Mutating a minibinder against an Rv0428c-like SH3 domain

The target was the histone acetyltransferase Rv0428c-like SH3 domain-containing protein.

Target sequence: MNLPEPGHRVVVRYMLPTGQATDALGELLSADAETVTVDGKRGVERIPRSAIIAAKEVPPPPAPRPRRHPSSPA

Starting binder sequence: SIYRFTVQYLSTVEKDVLEYKRIIKNKAKQLGMDVDIEDIPGYIGFEAVVETKSKRIAKRFKKFVDMLANNVEYVFREQ

Predicted structure:
């Protein structure tokens, strides 16, 4: 699995010690042989490489935009 | 005024996208908000635009999305 260069935005799916999977999304700050560091909405996460299930580069954060489909109140 | 959230969810797993679409749609319905969801081309994810004319309802939706998974991001604007 190849990670993008630090500075790119990523989503990283990784295994918690509980055996459950979770995701980190944010800026890839660093990636060395043992640890990947992602700066997301809840702060910086340090993720063991051995726990990583999948990783993918993602687009920029959302920008404001109006709705595009006909009105359909919930 | 219109209170608008542009919510973005990005994942590595397709089934989680379907789950989070349902989560966003159901909450918007519960709160009486307007919602529009589109997949993001080339990615495993979606953007949802969620709106209300009620400041009180917008505050409730904000608290809800702030508690969701780390890979749920949004921008909020009053128009």
């Amino acid at each position: 699995m190849n990670l993008p260069e630090p500075g790119h935005r990523v989503v990283v799916r990784y295994m918690l010690p509980t055996g459950q999977a979770t995701d980190a999304l944010g800026e890839l700050l660093s990636a060395d042989a043992e640890t990947v560091t992602v700066d997301g909405k809840r702060g910086v996460e340090r993720i063991p490489r051995s726990a990583i299930i999948a990783a993918k580069e993602v687009p920029p954060p959302p920008a404001p935009r109006p709705r595009r489909h006909p009105s359909s109140p919930a | 005024s219109i209170y608008r959230f542009t919510v973005q969810y990005l994942s590595t797993v397709e089934k989680d996208v379907l789950e989070y679409k349902r989560i966003i749609k159901n909450k918007a319905k519960q709160l009486g908000m307007d919602v529009d969801i589109e997949d993001i081309p080339g990615y495993i994810g979606f953007e949802a635009v969620v709106e209300t004319k009620s400041k009180r309802i917008a505050k409730r939706f904000k608290k809800f999305v702030d508690m969701l998974a780390n890979n749920v991001e949004y921008v909020f604007r009053e128009q």

All structures and binding effects described here were predicted by computer, and none was measured in an experiment.

The first round changed binder Tyr43 to Phe, in a loop where the tyrosine lay against target Val58 and Pro59. The predicted effect on binding was an impairment, and the starting design remained the parent sequence. Phenylalanine touched the same residues, so the hydroxyl apparently contributed something that the contacts did not reveal.

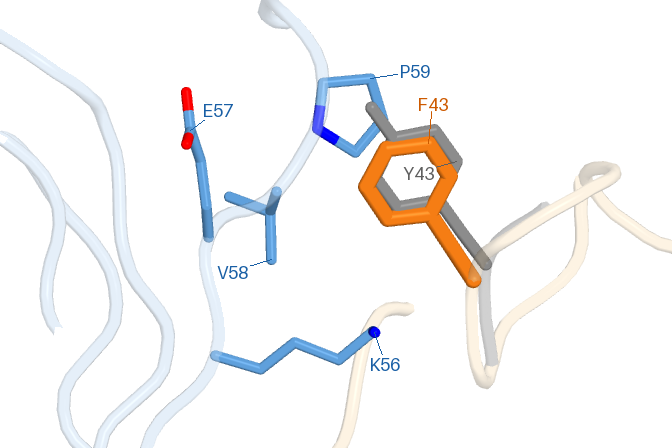
Binder Tyr43 to Phe near target Val58 and Pro59, with the old side chain in gray, the new one in orange and target residues in blue. These views use one predicted model apiece and draw its polar contacts as dashes; the text goes by what most predictions agree on, which may be fewer bonds.

Round 2 combined Leu10 to Ile with Asp36 to Glu. Leu10, on the binder's first strand, touched target Leu25, Val58 and Pro59. Asp36, on the second, lay against target Arg67 and His69 and hydrogen-bonded to the backbone of Arg68 and His69. When the pair was modeled, the complex was essentially unaffected, and neither mutation was kept. Isoleucine no longer reached target Leu25, and glutamate had no lasting contact. The retained negative charge, or new hydrogen bonds elsewhere to target Arg13 and Asp23, may have cushioned these losses.

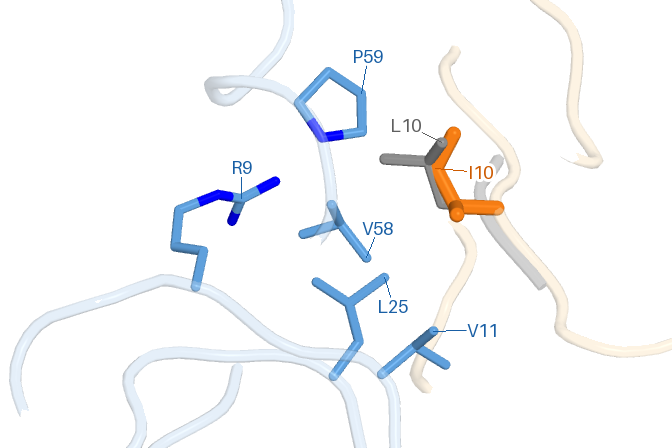
Binder Leu10 to Ile near target Leu25, Val58 and Pro59.

Round 3 changed binder Leu10 to Asn, again replacing the side chain that met target Leu25, Val58 and Pro59. On this prediction, the mutation would make binding much stronger, and the variant became the parent sequence. Asparagine kept only the Val58 and Pro59 contacts, while binder Thr6, Thr12 and Ile40 gained contacts with target Pro62, Val11 and Pro59, respectively. A backbone hydrogen bond from binder Ala69 to target Lys41 was lost. A smaller, polar residue may have let the binder settle more favorably. Leaving Leu25 was unlikely to be the whole explanation, since isoleucine had left it too.

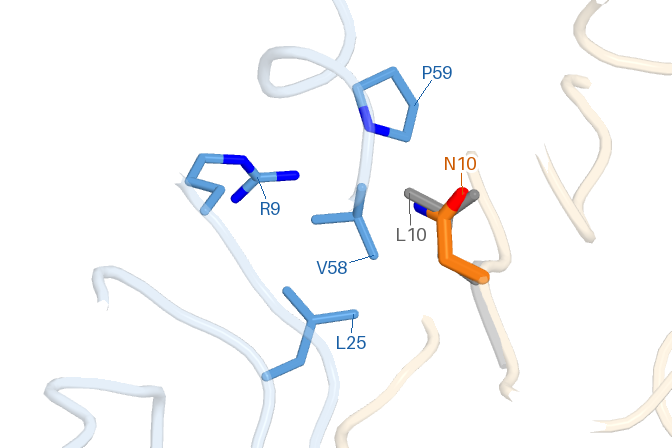
Binder Leu10 to Asn near target Arg9, Leu25, Val58 and Pro59.

Round 4 paired Asn10 to Leu with Asp36 to Met, replacing binder residues that touched target Val58 and Pro59 and the stretch from Arg67 to His69. The variant was predicted to bind far worse and was discarded. It could not be placed reliably on the target, so there were no contacts to interpret. Undoing the previous gain probably contributed, and removing the charge at position 36 may have added to the cost.

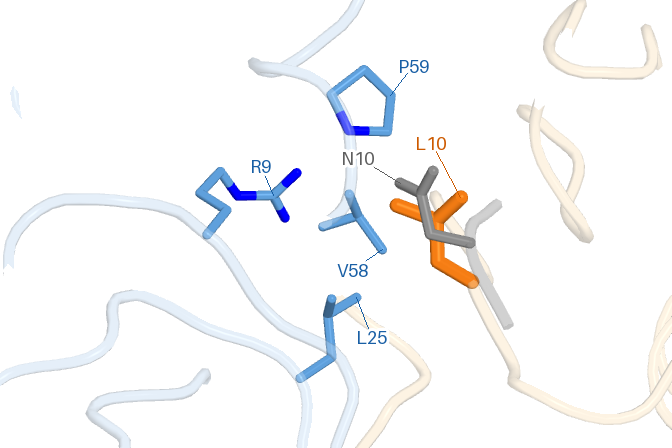
Binder Asn10 to Leu near target Leu25, Val58 and Pro59.

Round 5 introduced Glu47 to Arg and Glu73 to Gln, on the binder's third and fourth strands. Glu47 had formed a salt bridge with target Arg65, and Glu73 had formed one with target Arg9 while touching Pro62. Carrying both mutations, the binder was greatly impaired in predicted binding relative to the parent sequence, which was retained. The new arginine only grazed target Pro59 and Pro60, while glutamine kept the Pro62 contact and hydrogen-bonded to Arg9. Losing the salt bridges and adding positive charge against an arginine-rich surface was the likely cause, though neither mutation could be singled out.

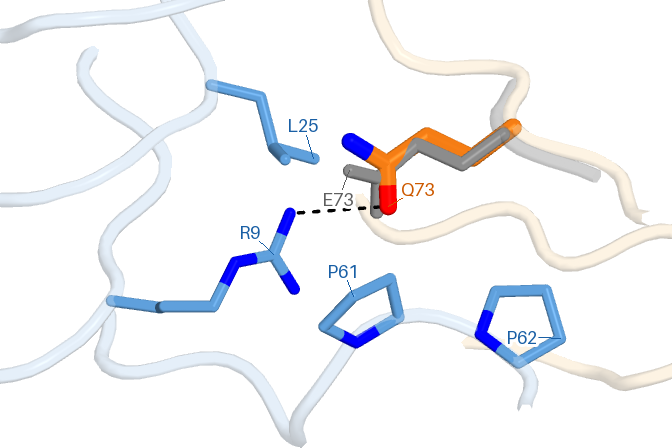
Binder Glu73 to Gln near target Arg9 and Pro62.

Round 6 made Ala28 to Trp in the binder's first helix and Glu51 to Asp on its third strand. The alanine had brushed target Ala74, and the glutamate had lain along target Arg67 in a salt bridge. The pair weakened modeled binding and was dropped. Tryptophan found no stable partner, and aspartate kept the salt bridge without the packing. The shorter acid may have fitted Arg67 less well, although the bulky tryptophan could also have been responsible.

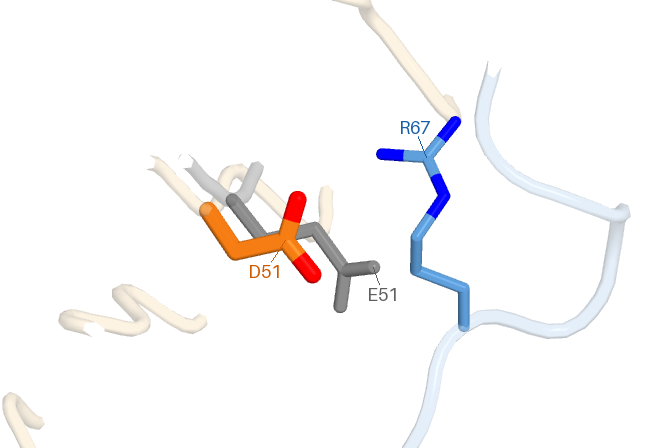
Binder Glu51 to Asp beside target Arg67.

Round 7 changed Lys29 to Asn in the binder's first helix and Val35 to Ile on its second strand. Both original residues touched target Ala74. The prediction was a probable wash, and the parent sequence stayed. Asparagine made no lasting contact and isoleucine only skimmed target Arg67, suggesting that contact with the very end of the target chain was worth little.

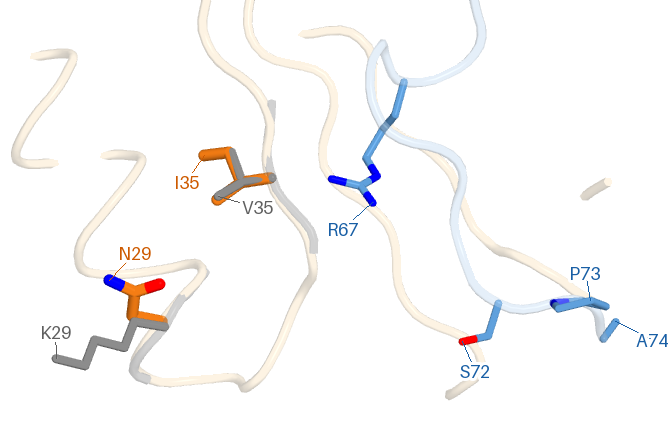
Binder Val35 to Ile and Lys29 to Asn near target Arg67, Pro73 and Ala74.

Round 8 combined binder Asn10 to Leu with Ala28 to Gln. The asparagine had rested on target Val58 and Pro59, and the alanine had just reached Ala74. When this variant was modeled, the complex was destabilized, so it was set aside. Glutamine had no steady partner. Leucine regained target Leu25, while binder Thr6 and Thr12 lost the contacts acquired in round 3. This reversal supported the idea that position 10 influenced how its neighbors sat on the target.

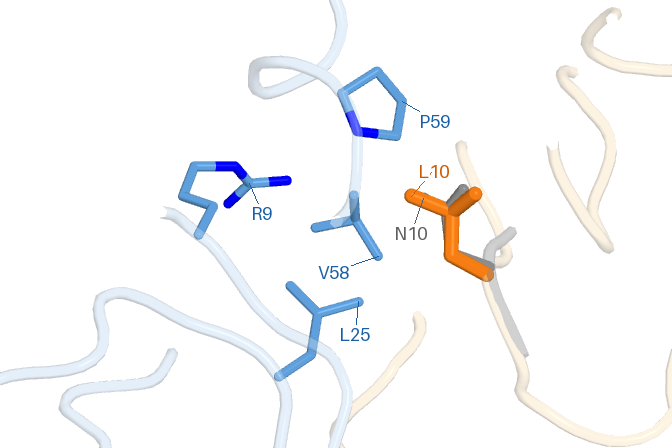
Binder Asn10 to Leu near target Arg9, Leu25, Val58 and Pro59.

Round 9 changed binder Val35, which touched target Ala74, to Glu. On this prediction, binding would be about the same, and the mutation was not kept. Glutamate only grazed target Arg67 and formed no salt bridge. Simply placing an acid near an arginine was apparently not enough.

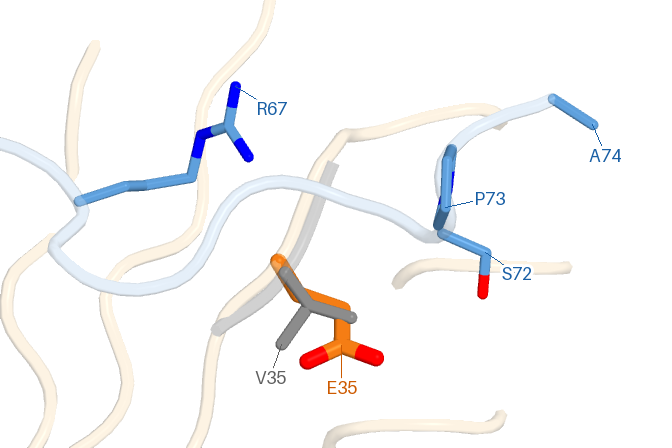
Binder Val35 to Glu near target Arg67 and Ala74.

Round 10 made Glu47 to Val and Glu73 to Tyr, at the binder positions that paired with target Arg65 and Arg9. The variant bound far worse in the prediction and was rejected. Valine lay against target Arg65. Tyrosine touched target Leu25, Lys41 and Pro62 and hydrogen-bonded to the backbone of Leu25 and Lys41. These contacts seemed unable to replace the salt bridges, although, as in round 5, the two acids were removed together.

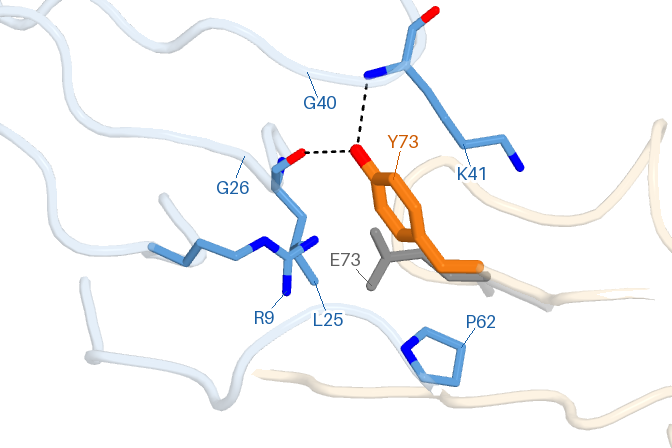
Binder Glu73 to Tyr near target Arg9, Leu25, Lys41 and Pro62.

Round 11 changed Ile40 to Tyr, in a binder loop where isoleucine rested on target Pro59. Carrying tyrosine, the binder was impaired in computed binding, and the parent sequence was retained. The new residue still touched Pro59, but binder Thr12 lost contact with target Lys56. The larger ring may have shifted the fit nearby.

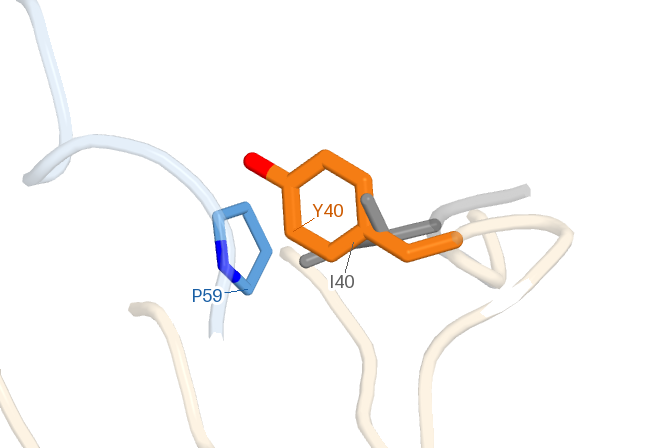
Binder Ile40 to Tyr beside target Pro59.

Round 12 paired binder Asp36 to Tyr with Glu73 to Lys. The aspartate had held the target from Arg67 to His69, and the glutamate had engaged target Arg9 and Pro62. The mutations greatly weakened predicted binding and were discarded. Tyrosine hydrogen-bonded to target Arg68 and touched Pro70, while lysine kept only Pro62. The salt bridge to Arg9 disappeared, as did one between binder Glu38 and target Arg68. Making the binder more positive again seemed a poor match for this surface.

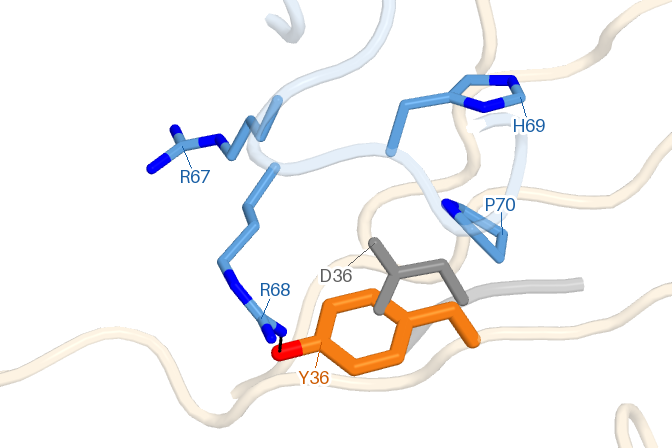
Binder Asp36 to Tyr near target Arg67, Arg68, His69 and Pro70.

Round 13 changed binder Lys29, which lay against target Ala74, to Glu. The modeled result was a probable wash, and lysine stayed. Like asparagine earlier, glutamate made no persistent contact, so charge appeared to matter little at this helix position.

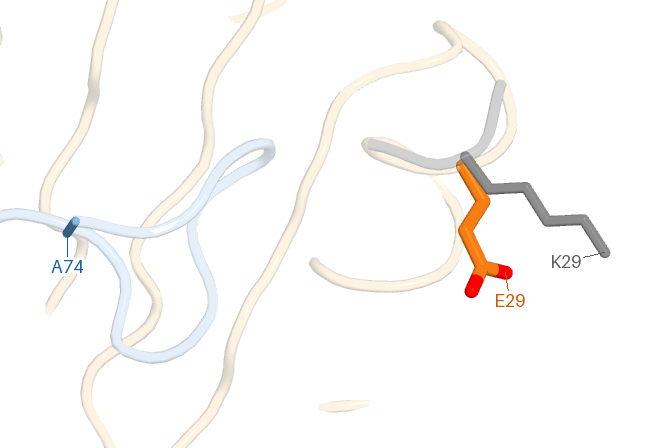
Binder Lys29 to Glu near target Ala74.

Round 14 changed Arg77 to Ala on the binder's fourth strand, where arginine touched target Pro64. When this was modeled, the complex was about as stable as before, and the parent sequence stood. Alanine still reached Pro64, suggesting that the outer part of the arginine added little.

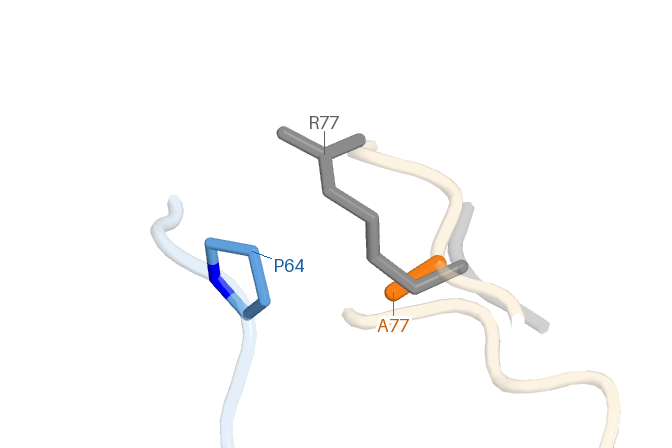
Binder Arg77 to Ala beside target Pro64.

Round 15 changed Val75 to Pro on the same strand. Valine had sat against target Pro62, Ala63 and Pro64. On this prediction, the mutation would make binding much weaker, and it was dropped. Proline touched the same residues, so the contacts did not explain the loss. Because proline lacks a backbone amide hydrogen and restricts backbone geometry, it may have strained the strand.

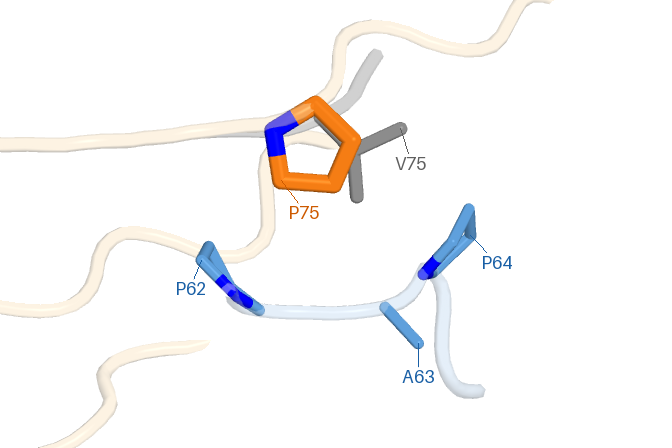
Binder Val75 to Pro near target Pro62, Ala63 and Pro64.

Round 16 combined Thr6 to Val, on the binder's first strand, with Thr12 to Val in the following loop. Thr6 had touched target Pro62 and Ala63, and Thr12 had touched target Val11, Ala54, Ala55 and Lys56. The variant was predicted to bind better and became the parent sequence. Binder Val6 met target Pro62 and Pro64. Binder Val12 kept the threonine's partners and added target Arg13, which also gained a hydrogen bond from binder Ser11. Exchanging hydroxyl for methyl preserved the branched shape and probably suited these largely nonpolar patches, but the gain could be credited only to the pair.

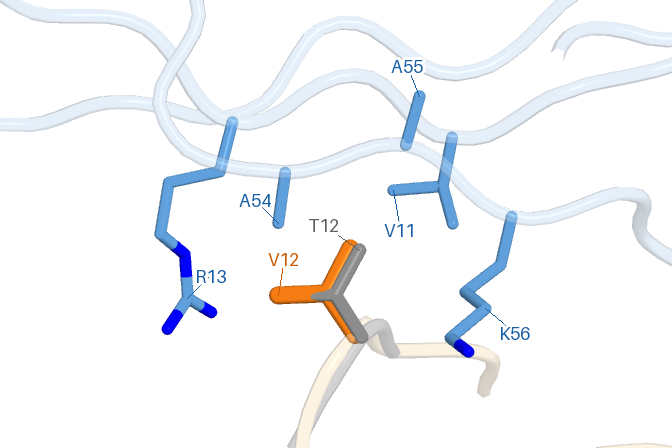
Binder Thr12 to Val near target Val11, Arg13, Ala54, Ala55 and Lys56.

Round 17 changed Gln8 to Leu on the binder's first strand. Glutamine had hydrogen-bonded to target Arg9 and the backbone of Pro60 while resting on Pro62. Carrying leucine, the binder was severely impaired in predicted binding, and the parent sequence was kept. Leucine touched target Pro59 and Pro62 but could not supply the hydrogen bonds, and binder Asp36 also lost its bonds to the target backbone. Glutamine may have helped align the target's proline-rich tail along the binder.

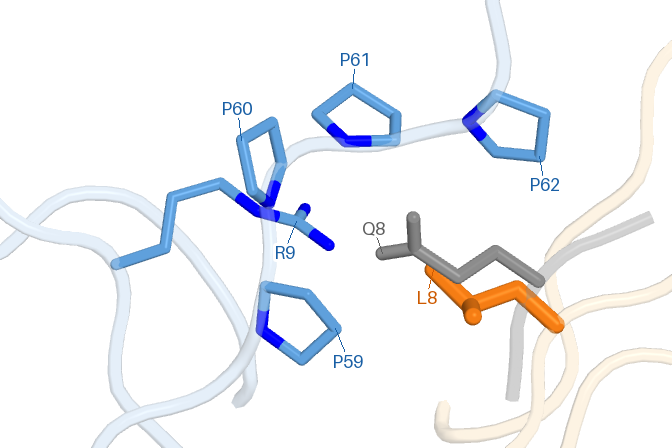
Binder Gln8 to Leu near target Arg9, Pro59, Pro60 and Pro62.

Round 18 changed binder Val12 to Asp, where valine had covered target Val11, Arg13 and Ala54 through Lys56. The mutation weakened computed binding and was not kept. Aspartate lost the Val11 and Ala55 contacts and came close to target Asp23, without forming a salt bridge to Arg13 or Lys56. Poorer nonpolar contact and repulsion between the acids were the likely costs.

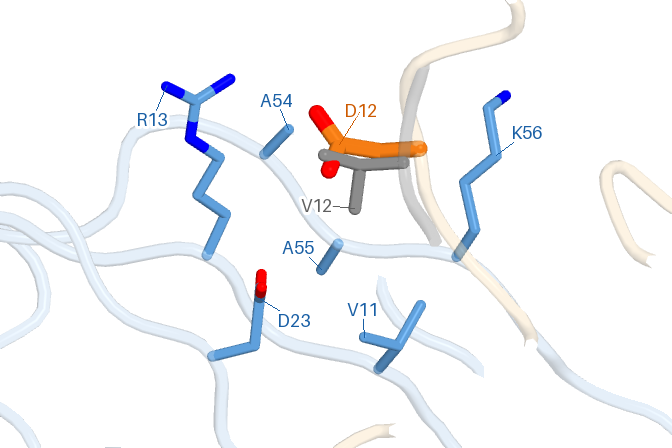
Binder Val12 to Asp near target Val11, Arg13, Asp23 and Lys56.

The best design overall was the parent sequence from round 16. It carried Thr6 to Val, Leu10 to Asn and Thr12 to Val, and was predicted to bind far better than the starting design, with a confidently modeled interface.

Final binder sequence: SIYRFVVQYNSVVEKDVLEYKRIIKNKAKQLGMDVDIEDIPGYIGFEAVVETKSKRIAKRFKKFVDMLANNVEYVFREQ

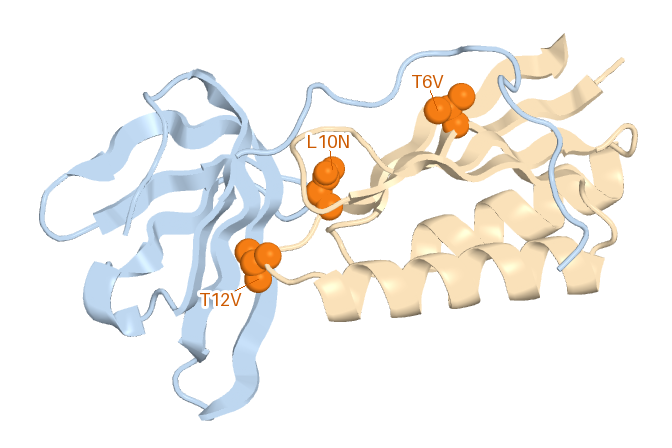
The whole final complex, with the target in pale blue, the binder in pale orange and the side chains that differ from the start as orange spheres.

The predictions favored a binder whose strands supported the target's proline-rich tail and placed acids directly against its arginines. Binder Glu73 and Glu47, tested together, paired with target Arg9 and Arg65, and binder Glu51 paired with Arg67. An acid also seemed preferable at binder position 36, though it was never changed alone. Binder Asp16 and Glu38 formed salt bridges with target Arg13 and Arg68 but were not varied.

Elsewhere on the binder, the predictions favored a hydrogen-bonding glutamine at position 8, asparagine over leucine at 10, and valines at 6 and 12 taken together. They also favored keeping Ile40, Tyr43 and Val75 against the target's prolines, whereas positions 29, 35 and 77 tolerated the substitutions tried. The changes to avoid, on these predictions, were removing or reversing the paired acids, giving up the hydrogen bonds at position 8, placing an acid at 12 or a large ring at 40, and putting proline into the strand at 75.